# Fitting two helices to a thioesterase sheet

How does a small protein grip a β-sheet where greasy, polar and charged side chains lie side by side? It has to cover the nonpolar patches without stranding the groups that need water or a partner. Our target, a thioesterase domain-containing protein from Bacillales, poses this problem.

Target sequence: MEPFTIRDFKQVANHNHPPPACDTHMNVTVQRAEHGKSTGIWSPDERFVNGNGVVMGGLLSGATDILMAYALASTLEDNQSFASVDLHTTFHRPIFPGNVTVNAEVDKLGKKMAYVTAELWQNDKKAASTVSSVFIQTNQQ

Starting binder: GYTIEELEAMENPLNDRLVEVHMEYLEKAPNQPIDAPELRALRARFHVLSLEMHRLHRERKIAAGEISADDQ

Predicted complex (target, then binder):
């Protein structure tokens, strides 16, 4: 329950602050986040492989959720916060241990609700797409 | 087909409705079990609205040339 602020998220994306423990445990590294878009690398290893021999689908959703947070944070003010209301992931192809590119974008920024999307790519093939409604609060008044 | 501006104009009231439904959920949830019929109805309504938002966002991205109609 680490209360990262919007400023903290922006500083992580600029490589000026350590990421939350969740990023580290997931082996996710944000590379950049600005203007409502983020890019990062997810490096799942053998721990993430499920009983069917592929990286567990729920972890793909988690990796996209991480990058969506950085994309949204890049559009918000330091006195705001956010919480995902839903995540819907469509799985196109299995993925395996190794580097995965994750790209996220804020497609609609309302005052209290954002619509955010993300895609996962491995070996130049789209493996998953996620959409999310994210609730935004202003922490004053 | 609709223009980008027309699609954005349709998205705005959906966004407002998503906020309204979520705010009602937050107000009512502490006073009820998580599977209460009223809370289930609010979650179902939120889900329906978010699917329509997804459809409109996809249409707008296609109209803007950012994705192709063949992307799904």
């Amino acid at each position: 329950m680490e209360p990262f602020t919007i400023r903290d998220f922006k500083q992580v994306a600029n490589h000026n602050h350590p990421p939350p423990a969740c990023d580290t445990h997931m082996n996710v590294t944000v590379q950049r986040a600005e203007h409502g878009k983020s890019t990062g690398i997810w490096s799942p290893d053998e721990r993430f492989v499920n009983g069917n021999g592929v990286v567990m689908g729920g972890l793909l959703s988690g990796a996209t959720d991480i990058l969506m947070a950085y994309a949204l944070a890049s559009t918000l003010e330091d006195n705001q916060s956010f919480a995902s209301v839903d995540l819907h992931t469509t799985f196109h192809r299995p993925i395996f241990p190794g580097n995965v590119t994750v790209n996220a974008e804020v497609d609609k920024l309302g005052k209290k609700m954002a619509y955010v999307t993300a895609e996962l790519w491995q070996n130049d093939k789209k493996a998953a797409s996620t959409v999310s409604s994210v609730f935004i609060q202003t922490n004053q008044q | 087909g609709y223009t980008i501006e027309e699609l954005e104009a349709m998205e705005n009231p959906l966004n407002d409705r998503l906020v309204e439904v979520h705010m009602e959920y937050l107000e009512k949830a502490p006073n009820q079990p998580i599977d209460a019929p009223e809370l289930r109805a609010l979650r179902a309504r939120f889900h329906v609205l978010s699917l329509e938002m997804h459809r409109l966002h996809r249409e707008r991205k296609i109209a803007a040339g950012e994705i192709s109609a063949d992307d799904q």

All structures and binding effects here are predicted by computer, not measured in a laboratory. The two-helix binder ends at residue 72, so every higher number belongs to the target. Each variant is made from the running best and compared with it.

## 1. M53R

M53, in the second helix, rests against target Y115. Judge M53R: does predicted binding drop?

Yes, it drops, and no reliable pose emerges. Arginine probably brings charge to a spot better suited to a nonpolar chain.

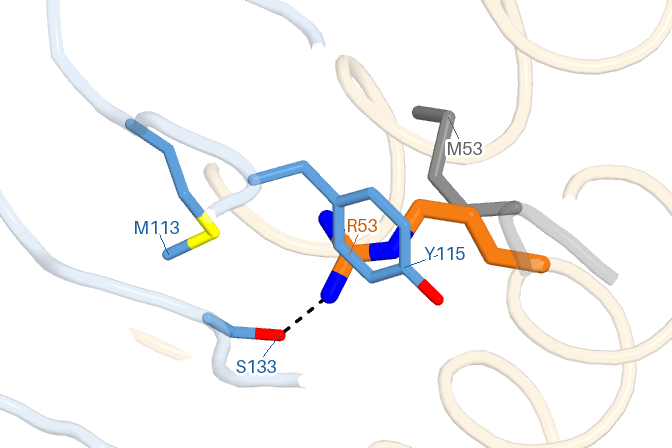
M53R near target M113, Y115 and S133, with the old side chain gray, the new one orange and the target's residues blue. These views use one predicted model apiece and draw its polar contacts as dashes; some don't hold up in repeat predictions, and the text doesn't count them.

## 2. F46Y/H54L

F46 packs against target V85, M113 and S133, while H54 hydrogen-bonds to Y115. Which way does predicted affinity move with F46Y/H54L?

Downward, and the binder's placement becomes uncertain. The added hydroxyl may crowd the patch, and leucine cannot make histidine's hydrogen bond. Either could be responsible.

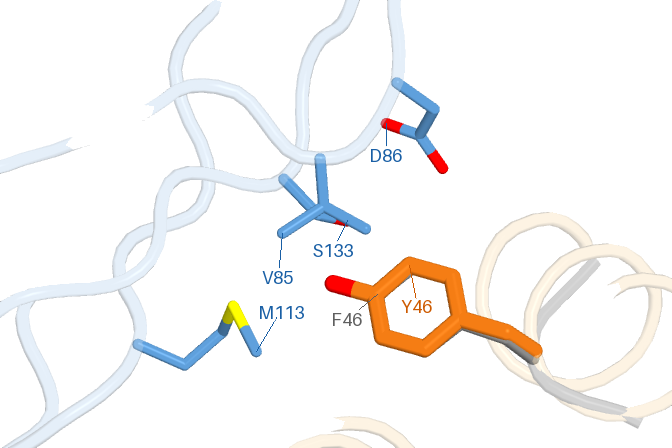
F46Y, laid onto the earlier design's pose, with target V85, D86, M113 and S133.

## 3. D16A/R55A

Neither D16 in the first helix nor R55 in the second touches the target steadily. Is D16A/R55A expected to increase affinity?

Yes, a large increase is expected, and this becomes the running best. The alanines make no steady contact either, but their neighbors shift. N15 trades its hydrogen bond to the backbone of target M113 for one to Y115, and both N15 and L18 now pack against that ring. V19 leaves M113, and H54 loses its bond to Y115.

Alanine favors helices and may help the binder settle differently, though we cannot credit either change alone.

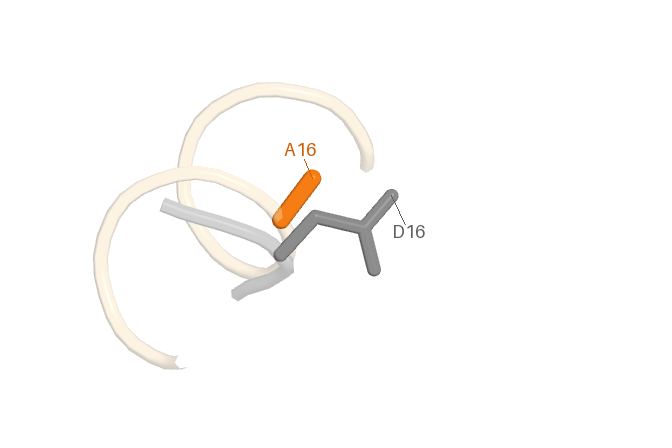
D16A, with no target residue close enough to draw.

## 4. S50A

In the running best, S50 of the second helix hydrogen-bonds to target D86 and S133. Judge S50A: does modelled binding fall?

Yes, steeply, and no pose can be trusted. Only a hydroxyl has gone, which suggests that its bonds help anchor the helix.

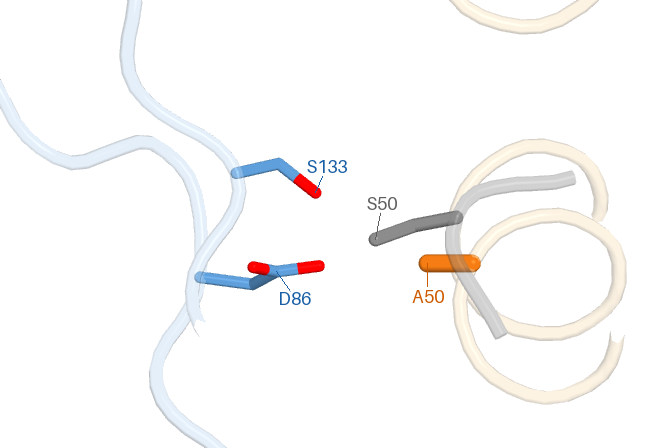
S50A beside target D86 and S133.

## 5. N15D

N15 hydrogen-bonds to target Y115 and lies against its ring. Where does N15D take the predicted affinity?

Upward, giving a new running best. Aspartate keeps both interactions, so contacts alone do not explain the gain. Its negative charge may accept the tyrosine's hydrogen bond more strongly and suit nearby target K108.

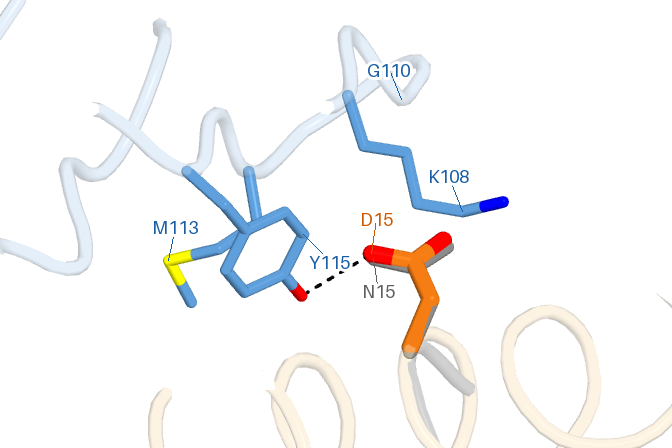
N15D with target K108, G110, M113 and Y115.

## 6. H57L

H57, late in the second helix, packs against target D107, K108 and Y115. Should we expect H57L to raise affinity?

Yes, a rise is predicted, and the change is carried forward. Leucine touches the same residues, while binder R60 now sits near the like charge of K108. Leucine probably covers the aromatic ring and the lysine's hydrocarbon stem without the cost of burying polar atoms.

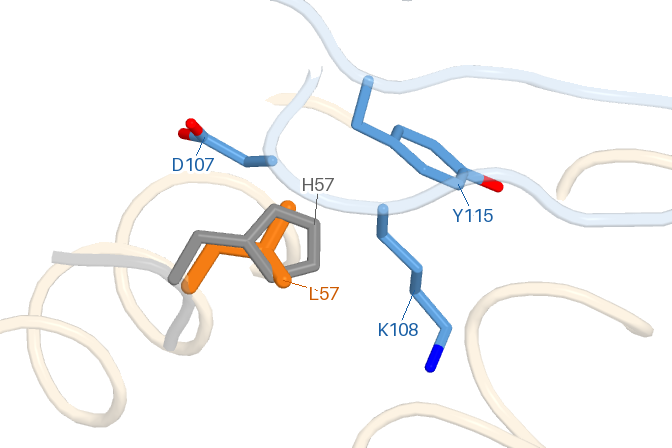
H57L against target D107, K108 and Y115.

## 7. L51Q

L51, midway along the second helix, leans on target H88. Judge L51Q: does computed binding weaken?

No, it holds about steady, and we keep leucine. Glutamine makes no lasting contact, so touching H88 seems to be worth little.

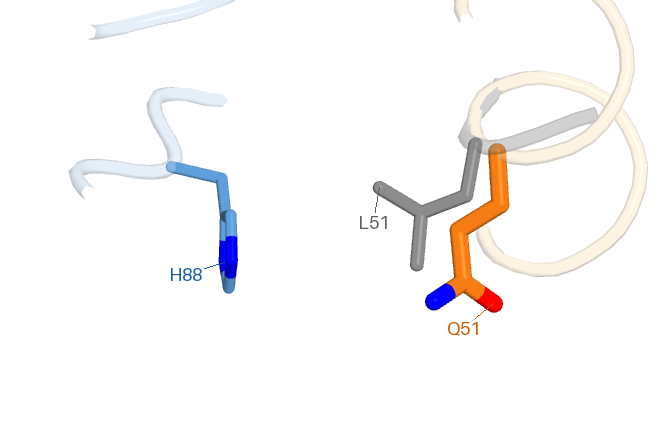
L51Q near target H88.

## 8. M53T

M53 now packs against both K108 and Y115 of the target. In which direction does M53T move the modelled affinity?

Downward. Threonine still touches Y115 but loses K108. Its short, branched side chain probably fills the space less well, and it is less favorable in a helix.

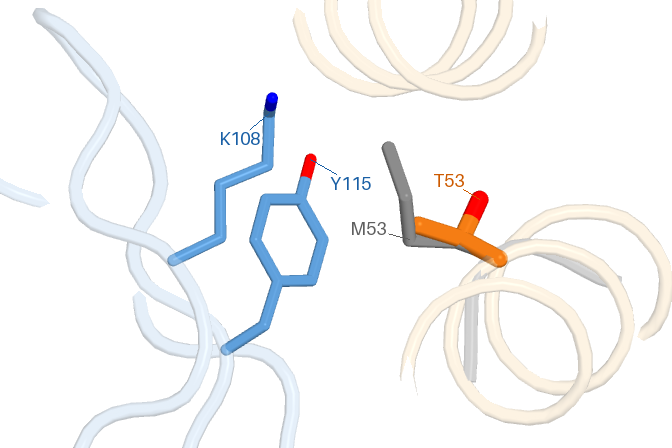
M53T with target K108 and Y115.

## 9. D71S

D71, in the binder's tail, only grazes target K126. Is D71S expected to strengthen binding?

No, essentially no change is expected, and aspartate stays. Serine grazes K126 too, so the charge here appears to add little.

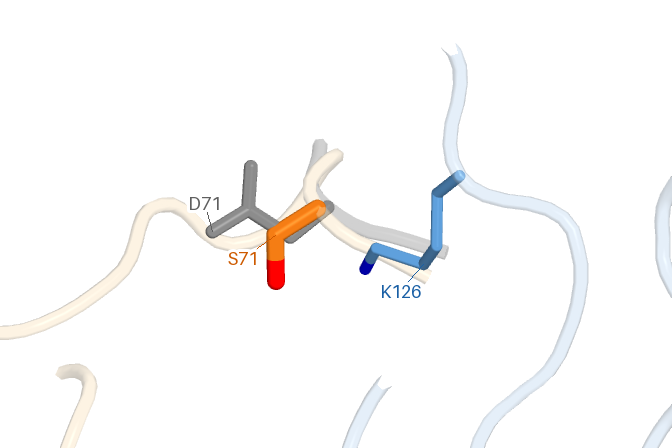
D71S near target K126.

## 10. E11K/L18M

In the first helix, E11 packs against target K108 and forms a salt bridge with it, while L18 rests on Y115. Judge E11K/L18M: does predicted binding decline?

Yes, it declines. Both replacements keep their packing partners, but the bridge is gone. Binder R60 also moves away from K108 and loses its bond to the D107 backbone, and K61 stops packing on D107. New contacts, D15 against K108 and a D71 salt bridge to K126, evidently do not compensate. The charge reversal is a plausible cause, though methionine may contribute.

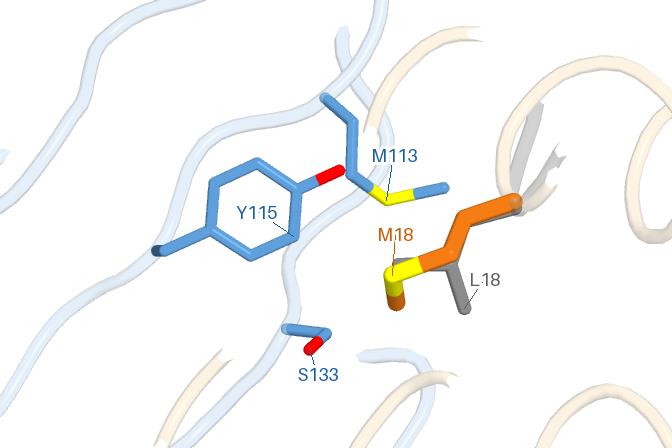
L18M with target M113, Y115 and S133.

## 11. D15K

D15 meets target Y115 through packing and a hydrogen bond. Which way does computed affinity go with D15K?

Sharply downward, with no dependable pose. Lysine cannot accept that hydrogen bond and probably repels target K108, which fits the earlier gain from aspartate.

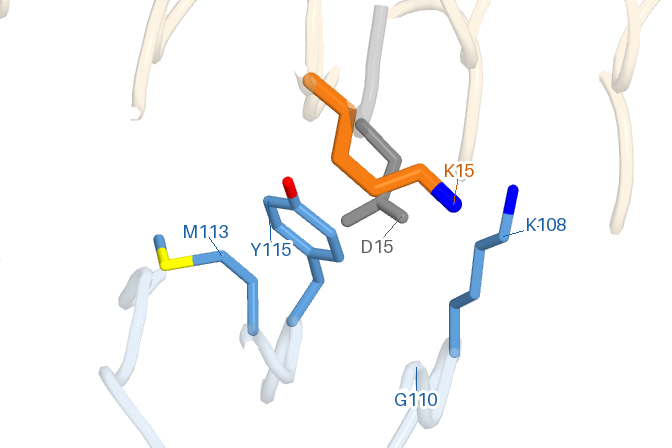
D15K with target K108, G110, M113 and Y115.

## 12. D15M/H47S

D15 bonds to target Y115, whereas H47, in the second helix, just brushes H88. Is D15M/H47S expected to improve affinity?

No, a decrease is expected. Methionine packs against K108, M113 and Y115 but gives up the hydrogen bond, and S47 has no steady contact. Binder L51 leaves H88, and H54 loses the bonds it had been making to S133 and the S132 backbone. Broader packing apparently cannot replace the polar links, though the two changes are not separable.

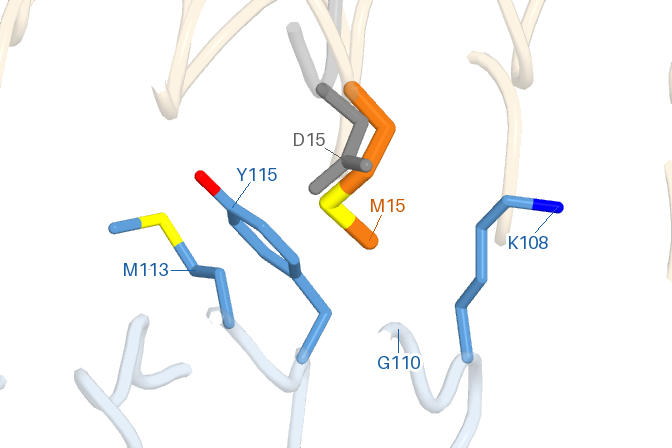
D15M among target K108, G110, M113 and Y115.

## 13. S50T/L57Q

S50 bonds to target D86 and S133, and L57 covers D107, K108 and Y115. Judge S50T/L57Q: does modelled binding suffer?

Yes, heavily. Threonine keeps only the S133 bond, and glutamine loses K108. Binder L51 also leaves H88, H54 loses its bond to the S132 backbone, and R60 draws away from K108. Threonine's methyl may misalign the hydroxyl, while glutamine returns polar atoms to a spot that seems to favor hydrocarbon. Either or both could matter.

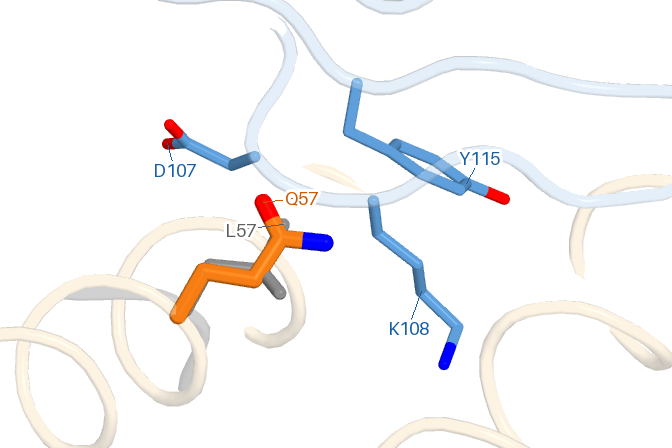
L57Q with target D107, K108 and Y115.

## 14. F46V/K61E

F46 spans target V85, M113 and S133. K61, near the end of the second helix, forms salt bridges with E105 and D107. Where does F46V/K61E send the predicted affinity?

Far downward. Valine scarcely reaches V85, and glutamate faces the like charge of D107. Binder L57 loses D107, although L18 gains M113. Lost packing and charge repulsion are both credible causes.

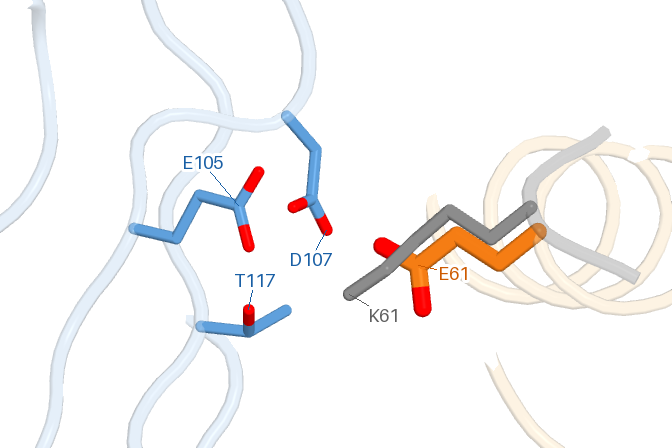
K61E near target E105, D107 and T117.

## 15. Q72H

The binder's last residue, Q72, hydrogen-bonds through its backbone to target K126. Do we expect Q72H to increase affinity?

No, the prediction stays about the same, and glutamine remains. Histidine makes only glancing contact with K126, suggesting that the bond was dispensable.

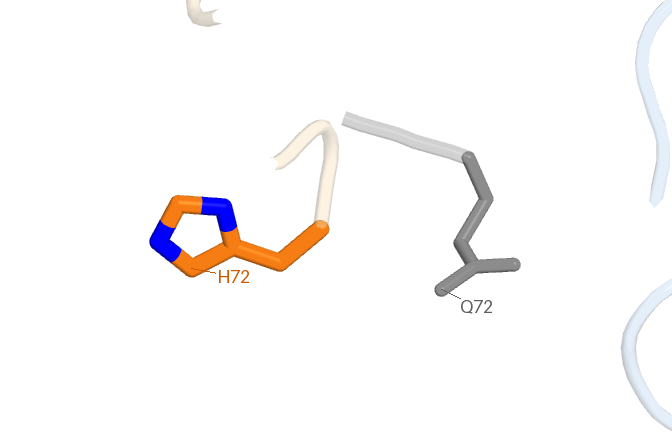
Q72H, with the old binder laid onto the new pose and no target residue close enough to draw.

## 16. D15M/H22A

D15 bonds to target Y115, while H22, farther along the first helix, packs against V85 and F135. Judge D15M/H22A: does computed binding drop?

Yes, by a large margin. Methionine again packs on K108, M113 and Y115 without the hydrogen bond, and alanine merely skims M113. Binder S50 abandons D86 and S133 for Y115, and L51 leaves H88. The predicted loss exceeds that of D15M/H47S, hinting that the ring of H22 matters, although neither change is tested alone.

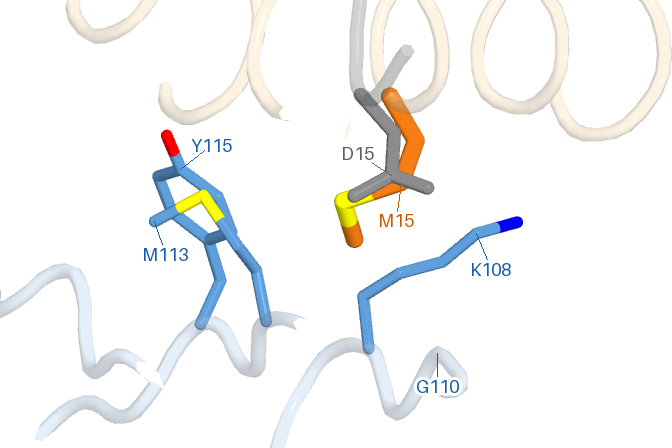
D15M, from the D15M/H22A variant, with target K108, G110, M113 and Y115.

## What this target wants

The best design overall carries N15D/D16A/R55A/H57L. It is predicted to bind far better than the start, and its interface is modelled with confidence.

Final binder: GYTIEELEAMENPLDARLVEVHMEYLEKAPNQPIDAPELRALRARFHVLSLEMHALLRERKIAAGEISADDQ

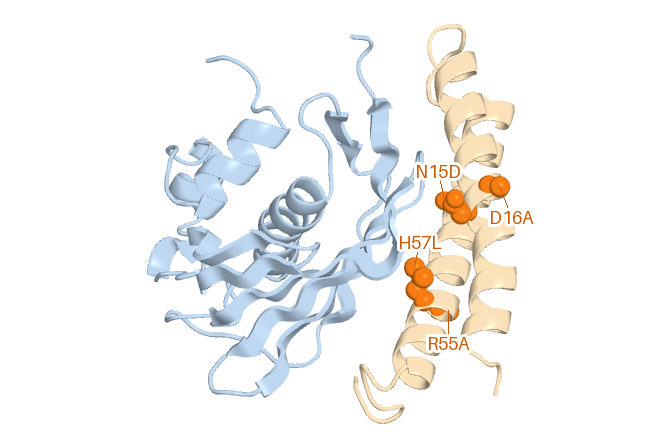
The final complex, with the target pale blue, the binder pale orange and side chains that differ from the start as orange spheres.

Around target Y115 and K108, the predictions favor aspartate at binder position 15 and sizeable nonpolar side chains at 53 and 57, with L18 and E11 alongside. They also favor serine at 50, bonding to target D86 and S133, and the alanine pair at 16 and 55, away from direct contact.

Evidence from paired changes is less certain. It supports keeping F46 and H22 over the target's V85, M113 and F135 patch, H54 as a hydrogen-bonding partner for the sheet, and K61 opposite E105 and D107. Position 51 and the last two residues tolerate the changes tried.

The predictions argue against positive charge at 15 or 53, a short side chain at 53 and losing the hydroxyl at 50. More tentatively, they discourage shrinking the rings at 22 and 46 or reversing the charges at 11 and 61.